The starting design was a 122-residue nanobody directed at ribonuclease VapC from Actinomycetes. Every structure and binding effect described here was a computational prediction, not a measurement.

Target sequence: MRLVLDASVLIAWLDPEDAHHEQVLHALNGAAREEWAISSLTLAEVMTRAAADEERFAALGEAIADLELVVLPVDDGDAESLARLRSVSGLRMPDCCVLLTASAHGGRILSTDAQLVRRAGDLGLDARLP

Starting nanobody: QVQLVESGGGSVQPGGSLRLSCVVSGYTSSINAIGWFRQVPGKGLEWVSGINLRGGNTYYADSVKGRFTISQDNAKNTVYLQMNSLKPEDTAMYYCAAASLNLAVPEVYDYWGKGTQVTVSS

Computed backbone of the complex, before any changes:
Amino acid sequence: MRLVLDASVLIAWLDPEDAHHEQVLHALNGAAREEWAISSLTLAEVMTRAAADEERFAALGEAIADLELVVLPVDDGDAESLARLRSVSGLRMPDCCVLLTASAHGGRILSTDAQLVRRAGDLGLDARLP
Amino acid sequence: QVQLVESGGGSVQPGGSLRLSCVVSGYTSSINAIGWFRQVPGKGLEWVSGINLRGGNTYYADSVKGRFTISQDNAKNTVYLQMNSLKPEDTAMYYCAAASLNLAVPEVYDYWGKGTQVTVSS
């Protein structure tokens, strides 16, 4: 079974001060045997938080590498799909990349964003709050 | 040209089973999703189930989860919908449709079959 993470979940997992840290930690511990996947754009979104601090950037990269996440690319073949996802969901493009990952490669979405979870469900995708 | 042909519809009593087939011909690499939709006269299309052709991931509407199973036979370019524990509410024209993405939104599907009737009645 594949678990598709959005940026909110990964950020909350990596930052003990995040308001959702405990909820996300609990949810991910319960999914430890599942394959964890993200889009390459989700990864970029997470790393943007640390872009101004080289030491933090390197530590984040090591932490992500240790997770052995499956990072799925977004390429030129996905442009039409992303446009359709944005049109039918009304969500921001980073959220559409999460939807793309789930709809194209399978799995259930984990996110702290209630709107993303609700819209994914409306589209027939499996999405949950932590 | 991509063509989709449904078959396997018919009449059954409540609690019965049917297996629908969707034969896909003219397949292109841009198609990665086959979905089943159903329609009761006078109502809109309702998404039922879907499958990703690459990877084989399956999706179900809550109303059919646990009763219906979608599957594929790659050698025959065919997608099946096994419908068990059928209820009168399942009576509808069933369509298969193809798209690049598997979503519960008819507007994203570019190719449609002509449908096969399923009737569940005493």

Residues are numbered sequentially along each chain, without an antibody numbering scheme. The nanobody's CDR3 lay across a helical face of the target, with binder L101 against target S81 and L85, binder L103 against target L85, and binder V105 against target V88. Binder A104 rested on target L123 and shared a backbone hydrogen bond with it. Target R84 took a hydrogen bond from the backbone of binder V108 and formed a salt bridge with binder D110, which also sat near the like charge of target E80.

From CDR2, N52 and Y59 hydrogen-bonded to the target backbone at S103 and A102, respectively, and N57 leaned on target G106. Framework W47 covered target G124. This design served as the first lead, and each candidate was built on the current lead and compared with it.

The predicted change in binding for N52A was a large decrease. The CDR2 asparagine had hydrogen-bonded to the backbone of target S103, and with alanine the nanobody could not be placed reliably. A lone methyl group was probably too short to engage this part of the target. The substitution was dropped.

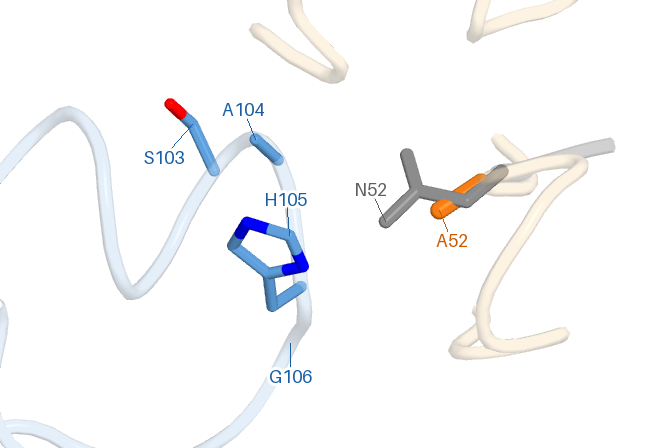
N52A beside target S103, A104, H105 and G106, with the old side chain in gray, the new one in orange and target residues in blue. These views use one predicted model apiece and draw its polar contacts as dashes; the description keeps to bonds found in a majority of the models.

The N32I and L101V variant, modelled with the target, was seemingly a much weaker binder and was set aside. In the lead, N32 of CDR1 only grazed target A104, while binder L101 packed against target S81 and L85. The candidate had no trustworthy binding position. The shorter valine may have left a gap, but its effect could not be separated from that of N32I.

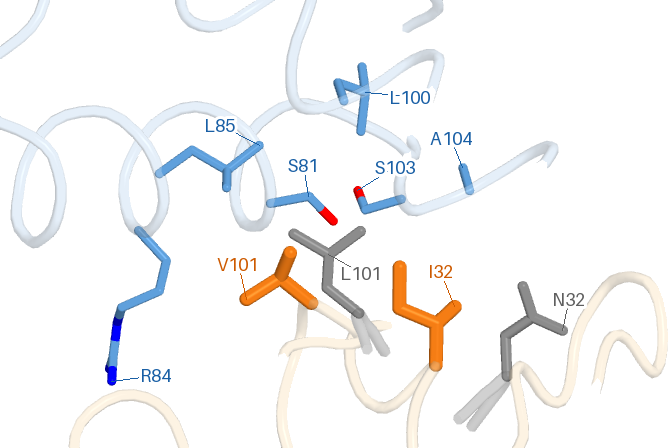
L101V and N32I with target S81, R84, L85, L100, S103 and A104.

When D110E was put into the binder, predicted affinity fell. The aspartate had paired with target R84, whereas the glutamate version gave no dependable model of the complex. Both residues are acidic, so the extra methylene may have placed the charge poorly between target R84 and the repelling E80. Aspartate stayed.

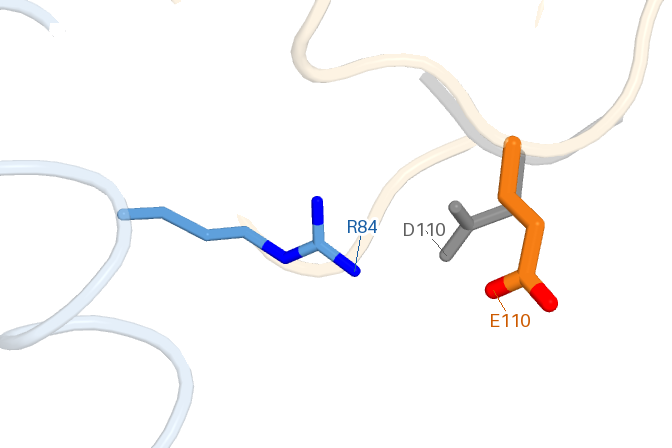
D110E next to target R84.

In mutant L103V, predicted target binding was enhanced. This CDR3 leucine had rested on target L85, and the valine rested on target L123 instead. Binder N52 also gained a hydrogen bond to the backbone of target A104, and the backbone of binder N102 gained one to target S103. A side chain branched close to the backbone may have helped the loop settle while keeping a hydrophobic contact. This candidate became the current lead.

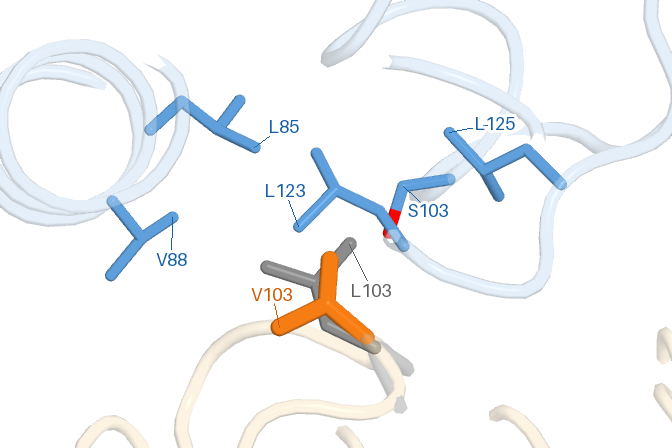
L103V among target L85, V88, S103, L123 and L125.

With N57D and V108I together, the complex was expected to be more stable, and both were carried forward. Binder residue 57 stayed against target G106, but its hydrogen bond moved from the backbone of target H105 to that of G107. Binder I108 kept the backbone bond to target R84 and added packing against it, plausibly because the larger side chain could reach the arginine's nonpolar stem.

Nearby, binder Y59 traded its bonds to the backbone of target A102 and S103 for one to G107, and came to rest on target D126. The bond between binder N102 and target S103 now ran backbone to backbone. Neither substitution was tested alone, so the credit belonged to the pair.

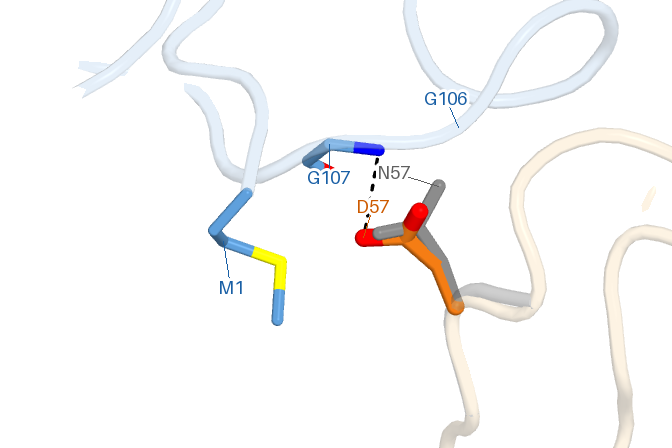
N57D with target M1, G106 and G107, the old binder laid onto the new pose.

For L101I, the computed change in binding was a decrease, and the lead kept its leucine. Both side chains packed against target S81, L85, S103 and A104. Isoleucine has the same volume as leucine with a different branch point, but the contacts did not explain the result.

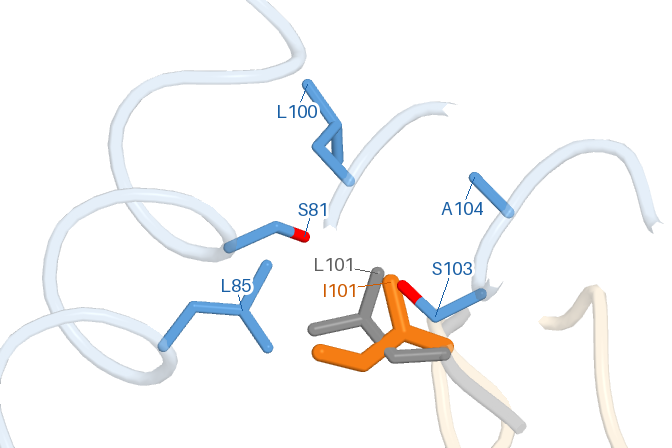
L101I facing target S81, L85, L100, S103 and A104.

Modelled in complex, the N102W variant appeared to bind far more weakly and was rejected. The tryptophan preserved the backbone bond to target S103 and added packing on target L125, while binder R54 reached target H105. However, binder W47, Y59 and A104 lost their contacts with target G124, D126 and L123, respectively. The bulky double ring may have been hard to accommodate, although the lost contacts alone did not establish that.

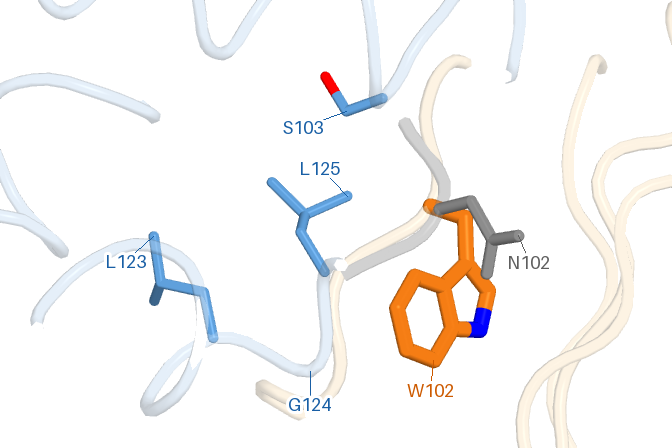
N102W near target S103, L123, G124 and L125.

Putting A104K into the binder made predicted affinity fall sharply, so alanine was retained. The lysine kept both the backbone bond and the packing with target L123, and extended onto target G124. Meanwhile, binder W47 came away from that glycine and binder Y59 from target D126. A long, charged side chain that found no salt bridge was probably a poor bargain at this spot.

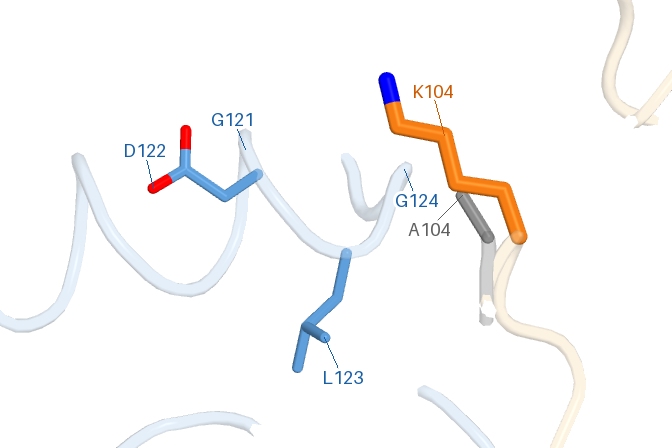
A104K alongside target G121, D122, L123 and G124.

In the double mutant L101I and A104P, predicted binding was greatly diminished. Proline has no backbone NH to donate, and binder residue 104 lost its hydrogen bond to target L123, touching G124 instead. Binder I101 left target S103 and A104 and lay against S81, R84 and L85.

The whole nanobody shifted. Its S30, N32 and R54 found polar partners in target E80, S81 and D75, respectively, while its W47, N52 and D57 lost their hold on target G124, S103 and G106. The broken backbone bond was a plausible cause, though proline was not tested alone. Neither substitution was kept.

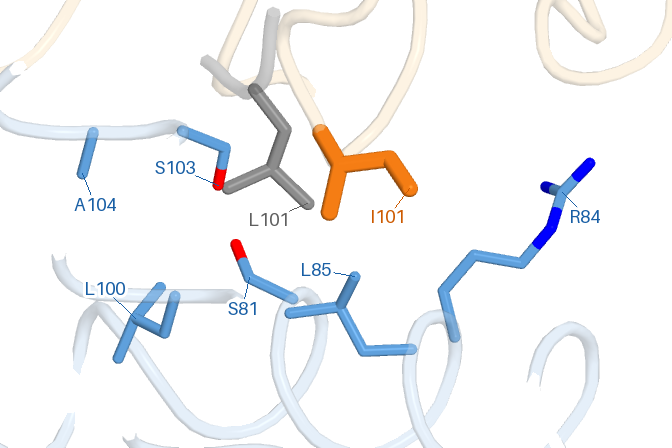
L101I with target S81, R84, L85, L100, S103 and A104.

Given N32M, L101H and V105H, the binder was expected to form a much less stable complex, and no reliable pose emerged. In the lead, binder N32 had hardly reached the target, but L101 lay against target L85 and its neighbours, and V105 against target V88. Polar histidine rings may have suited those hydrophobic contacts badly, though the loss could not be assigned to any one substitution. The lead was unchanged.

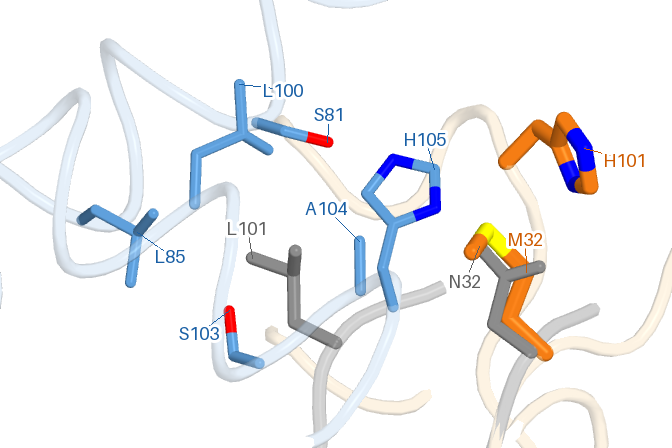
L101H and N32M with target S81, L85, L100, S103, A104 and H105, the variant laid onto the earlier design's pose.

The predicted effect of L101Y with N102D was a large drop in binding. Binder L101 had fitted between target S81, L85, S103 and A104, and binder N102 had bonded to the backbone of S103, but the candidate's placement was too uncertain to read new contacts. Tyrosine may have been too large, or aspartate may have brought an unpaired charge into the interface. Both were discarded.

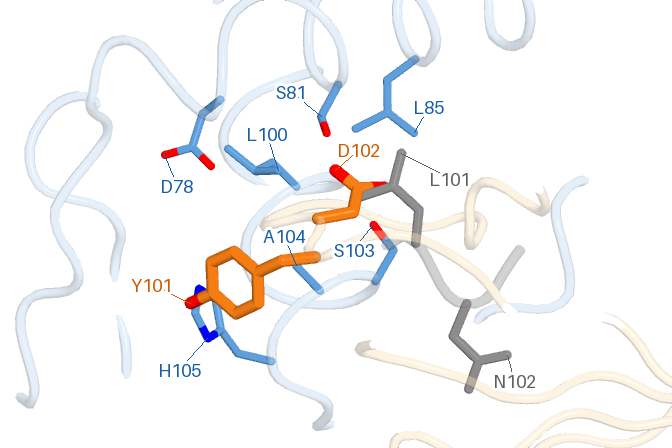
L101Y and N102D with target D78, S81, L85, L100, S103, A104 and H105, the variant laid onto the earlier design's pose.

The N52L variant looked like a stronger binder when modelled with the target. The asparagine had bonded to the backbone of target S103 and touched G106, whereas leucine packed along target S103, A104 and H105. Binder N32 gained a hydrogen bond to the backbone of target A104, although binder Y59 lost its contacts with target G107 and D126, and binder S100 its bond to target S81.

Read alongside N52A, this suggested that the position needed enough side chain to fill the space, and that packing could replace the hydrogen bond. The candidate became the current lead.

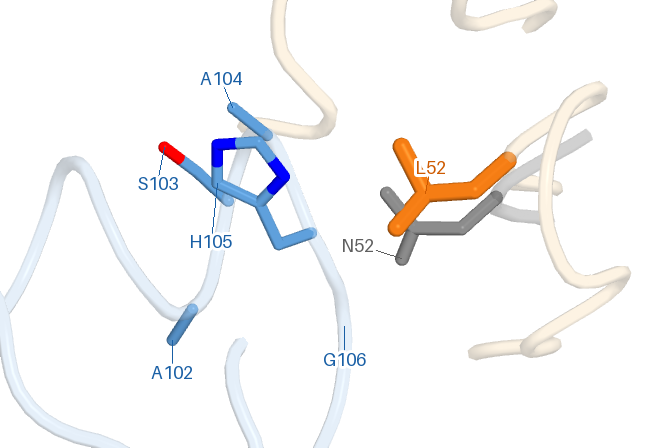
N52L beside target A102, S103, A104, H105 and G106.

When L101I, V103L and A104K went in together, predicted affinity declined. Binder I101 kept the same neighbours, L103 moved from target L123 to L85 and L125, and K104 spread over target D122, L123 and G124 with its backbone bond intact. Binder S100 regained target S81, but D110 drew near the like-charged target E80, W47 left target G124, and D57 lost its bond to target G107. Leucine at 103 and lysine at 104 had each been the poorer option before, so either could have contributed. The candidate was dropped.

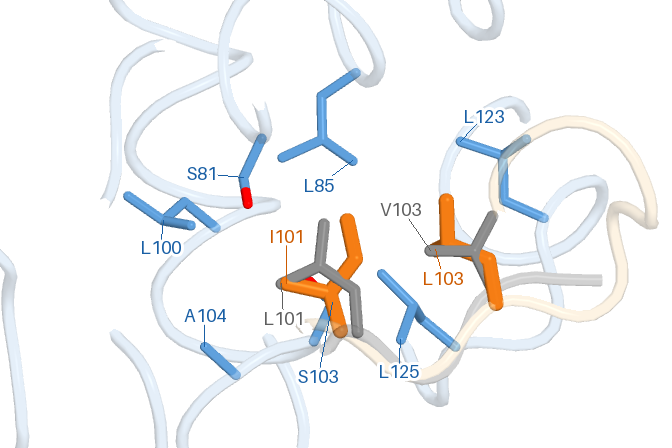
L101I and V103L among target S81, L85, L100, S103, A104, L123 and L125.

In the mutant carrying N102W and A104K, computed binding was diminished, and the lead stood. Both positions kept their backbone bonds, with binder W102 adding packing on target G124 and L125, and K104 also reaching G124. Binder S100 again bonded to target S81, and D110 approached target E80. In CDR2, however, L52 lost target H105 and D57 lost target G106, while framework W47 left G124. The added bulk in CDR3 may have been accommodated at the neighbouring loop's expense.

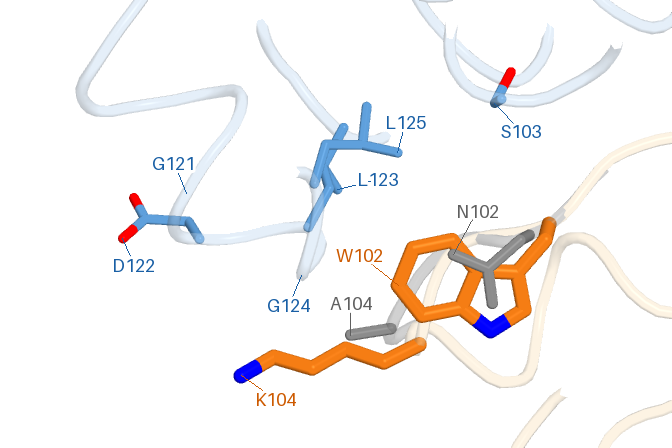
A104K and N102W with target S103, G121, D122, L123, G124 and L125.

Once the binder acquired V103T, the complex was predicted to be less stable. Valine had packed on target L123, but threonine only brushed target L85, S103 and L123. The two side chains are similar in shape, with a hydroxyl replacing a methyl, so the result suggested that this leucine-lined site preferred a nonpolar group. Valine stayed.

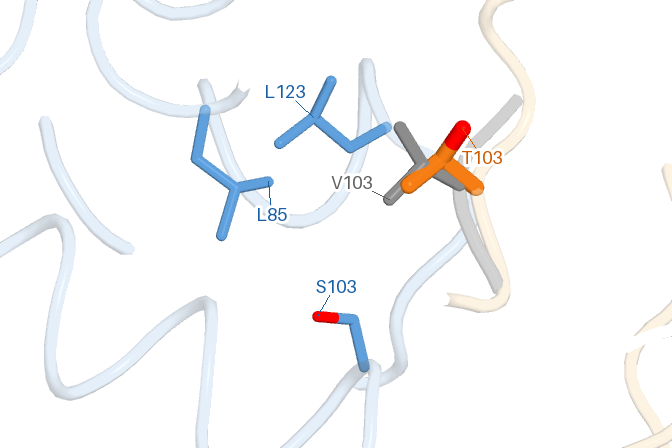
V103T between target L85, S103 and L123.

For L101I, now on the lead containing L52, the predicted change in binding was essentially none. Isoleucine again matched leucine's contacts with target S81, L85, S103 and A104. Binder S100 gained its bond to target S81 while D110 moved near target E80, effects that may have offset each other. The substitution was not adopted, but the contrast with its earlier test suggested that its cost depended on the rest of the binder.

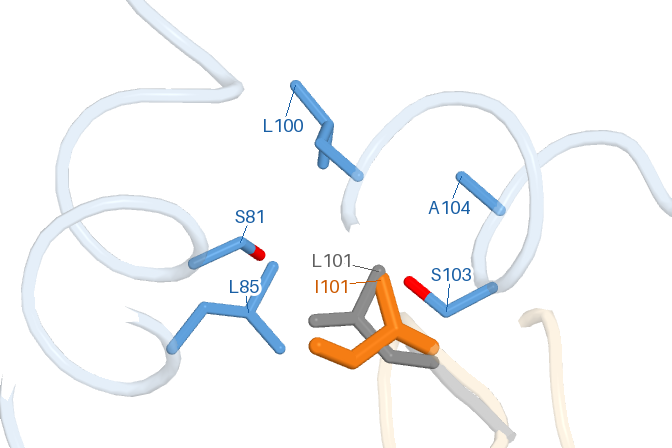
L101I against target S81, L85, L100, S103 and A104.

The variant combining L101I, N102F and V103I was, in the model, an apparently stronger binder, and it became the current lead. Binder I101 kept its partners. F102 retained the backbone bond to target S103 and laid its ring on target G124 and L125, while I103 spanned target L85, L123 and L125, where valine had packed only on L123. Binder S100 bonded to target S81, and D110 sat near target E80.

Binder W47, A104 and V105 gave up packing on target G124, L123 and V88, respectively, so those contacts seemed dispensable here. Fuller coverage of the target's leucines probably helped, and phenylalanine may have fitted where the larger tryptophan had not. Since L101I alone had been neutral, the gain appeared to need one or both of the other substitutions.

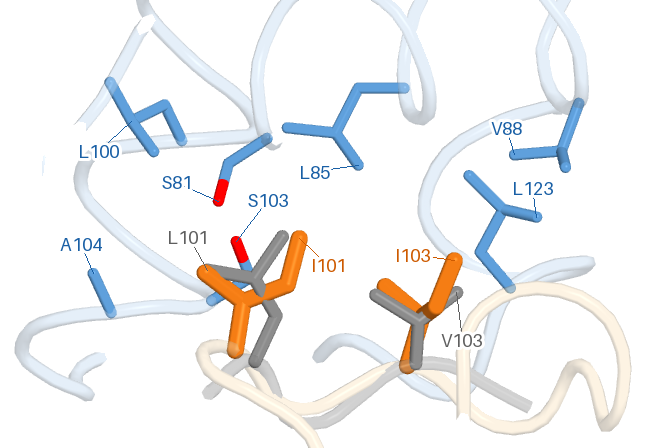
L101I and V103I among target S81, L85, V88, L100, S103, A104 and L123.

With L52F, D57E and D110F put into the binder, predicted affinity fell steeply, and the complex could not be modelled with confidence. In the lead, binder L52 packed along target S103 to H105, D57 engaged target G106 and G107, and D110 paired with target R84. Phenylalanine at 110 could not form that salt bridge, and the larger CDR2 side chains may have crowded the target backbone. Their separate effects were unknown, and none was kept.

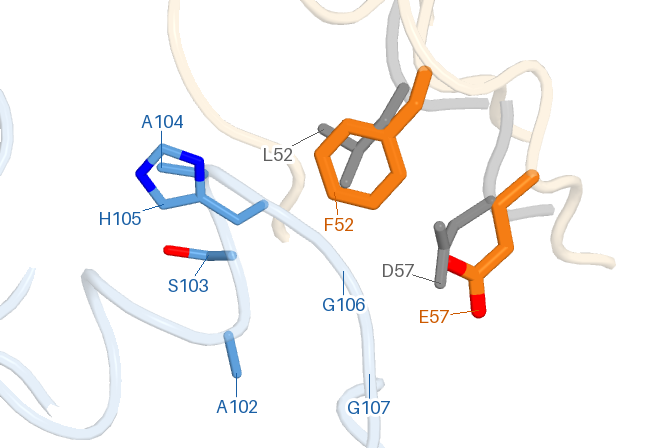
L52F and D57E with target A102, S103, A104, H105, G106 and G107.

The best design overall was therefore the lead formed by adding L101I, N102F and V103I. Relative to the start, it carried N52L, N57D, L101I, N102F, L103I and V108I. Its interface was modelled with confidence, and it was predicted to bind far better than the starting nanobody.

Final nanobody: QVQLVESGGGSVQPGGSLRLSCVVSGYTSSINAIGWFRQVPGKGLEWVSGILLRGGDTYYADSVKGRFTISQDNAKNTVYLQMNSLKPEDTAMYYCAAASIFIAVPEIYDYWGKGTQVTVSS

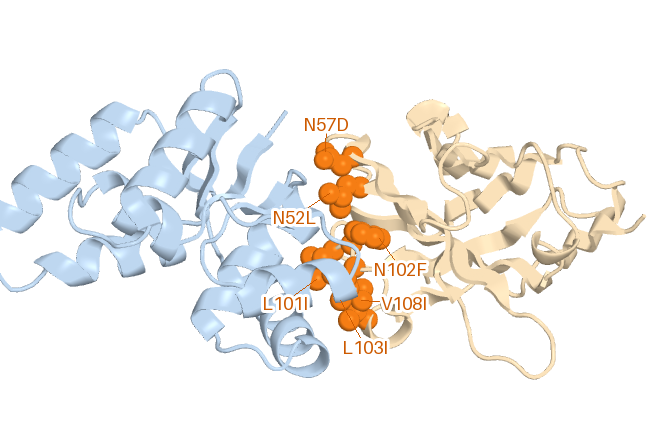
The whole final complex, with the target in pale blue, the binder in pale orange and the side chains that differ from the start as orange spheres.

For this target, the predictions favored a hydrophobic run in CDR3 covering target L85, L123 and L125, held in register by backbone bonds from binder 102 to target S103 and from binder 104 to target L123. Within that run, they favored leucine or, in the right setting, isoleucine at 101, a nonpolar β-branched residue at 103 and alanine at 104. Phenylalanine at 102 was supported only in combination. In CDR2, they favored leucine at 52 against target S103 to H105. Aspartate at 57, beside the target's glycine loop, and isoleucine at 108, on target R84, were supported as a pair, and aspartate at 110 supplied the salt bridge to that arginine.

The predictions argued against alanine at binder position 52, tryptophan at 102, threonine at 103, lysine at 104 and glutamate at 110. Combinations with proline at 104, or with valine, histidine or tyrosine at 101, also fared badly. Overall, they favored closely fitting nonpolar side chains that left the backbone bonds and salt bridge intact, and extra bulk helped only where there seemed to be room for it.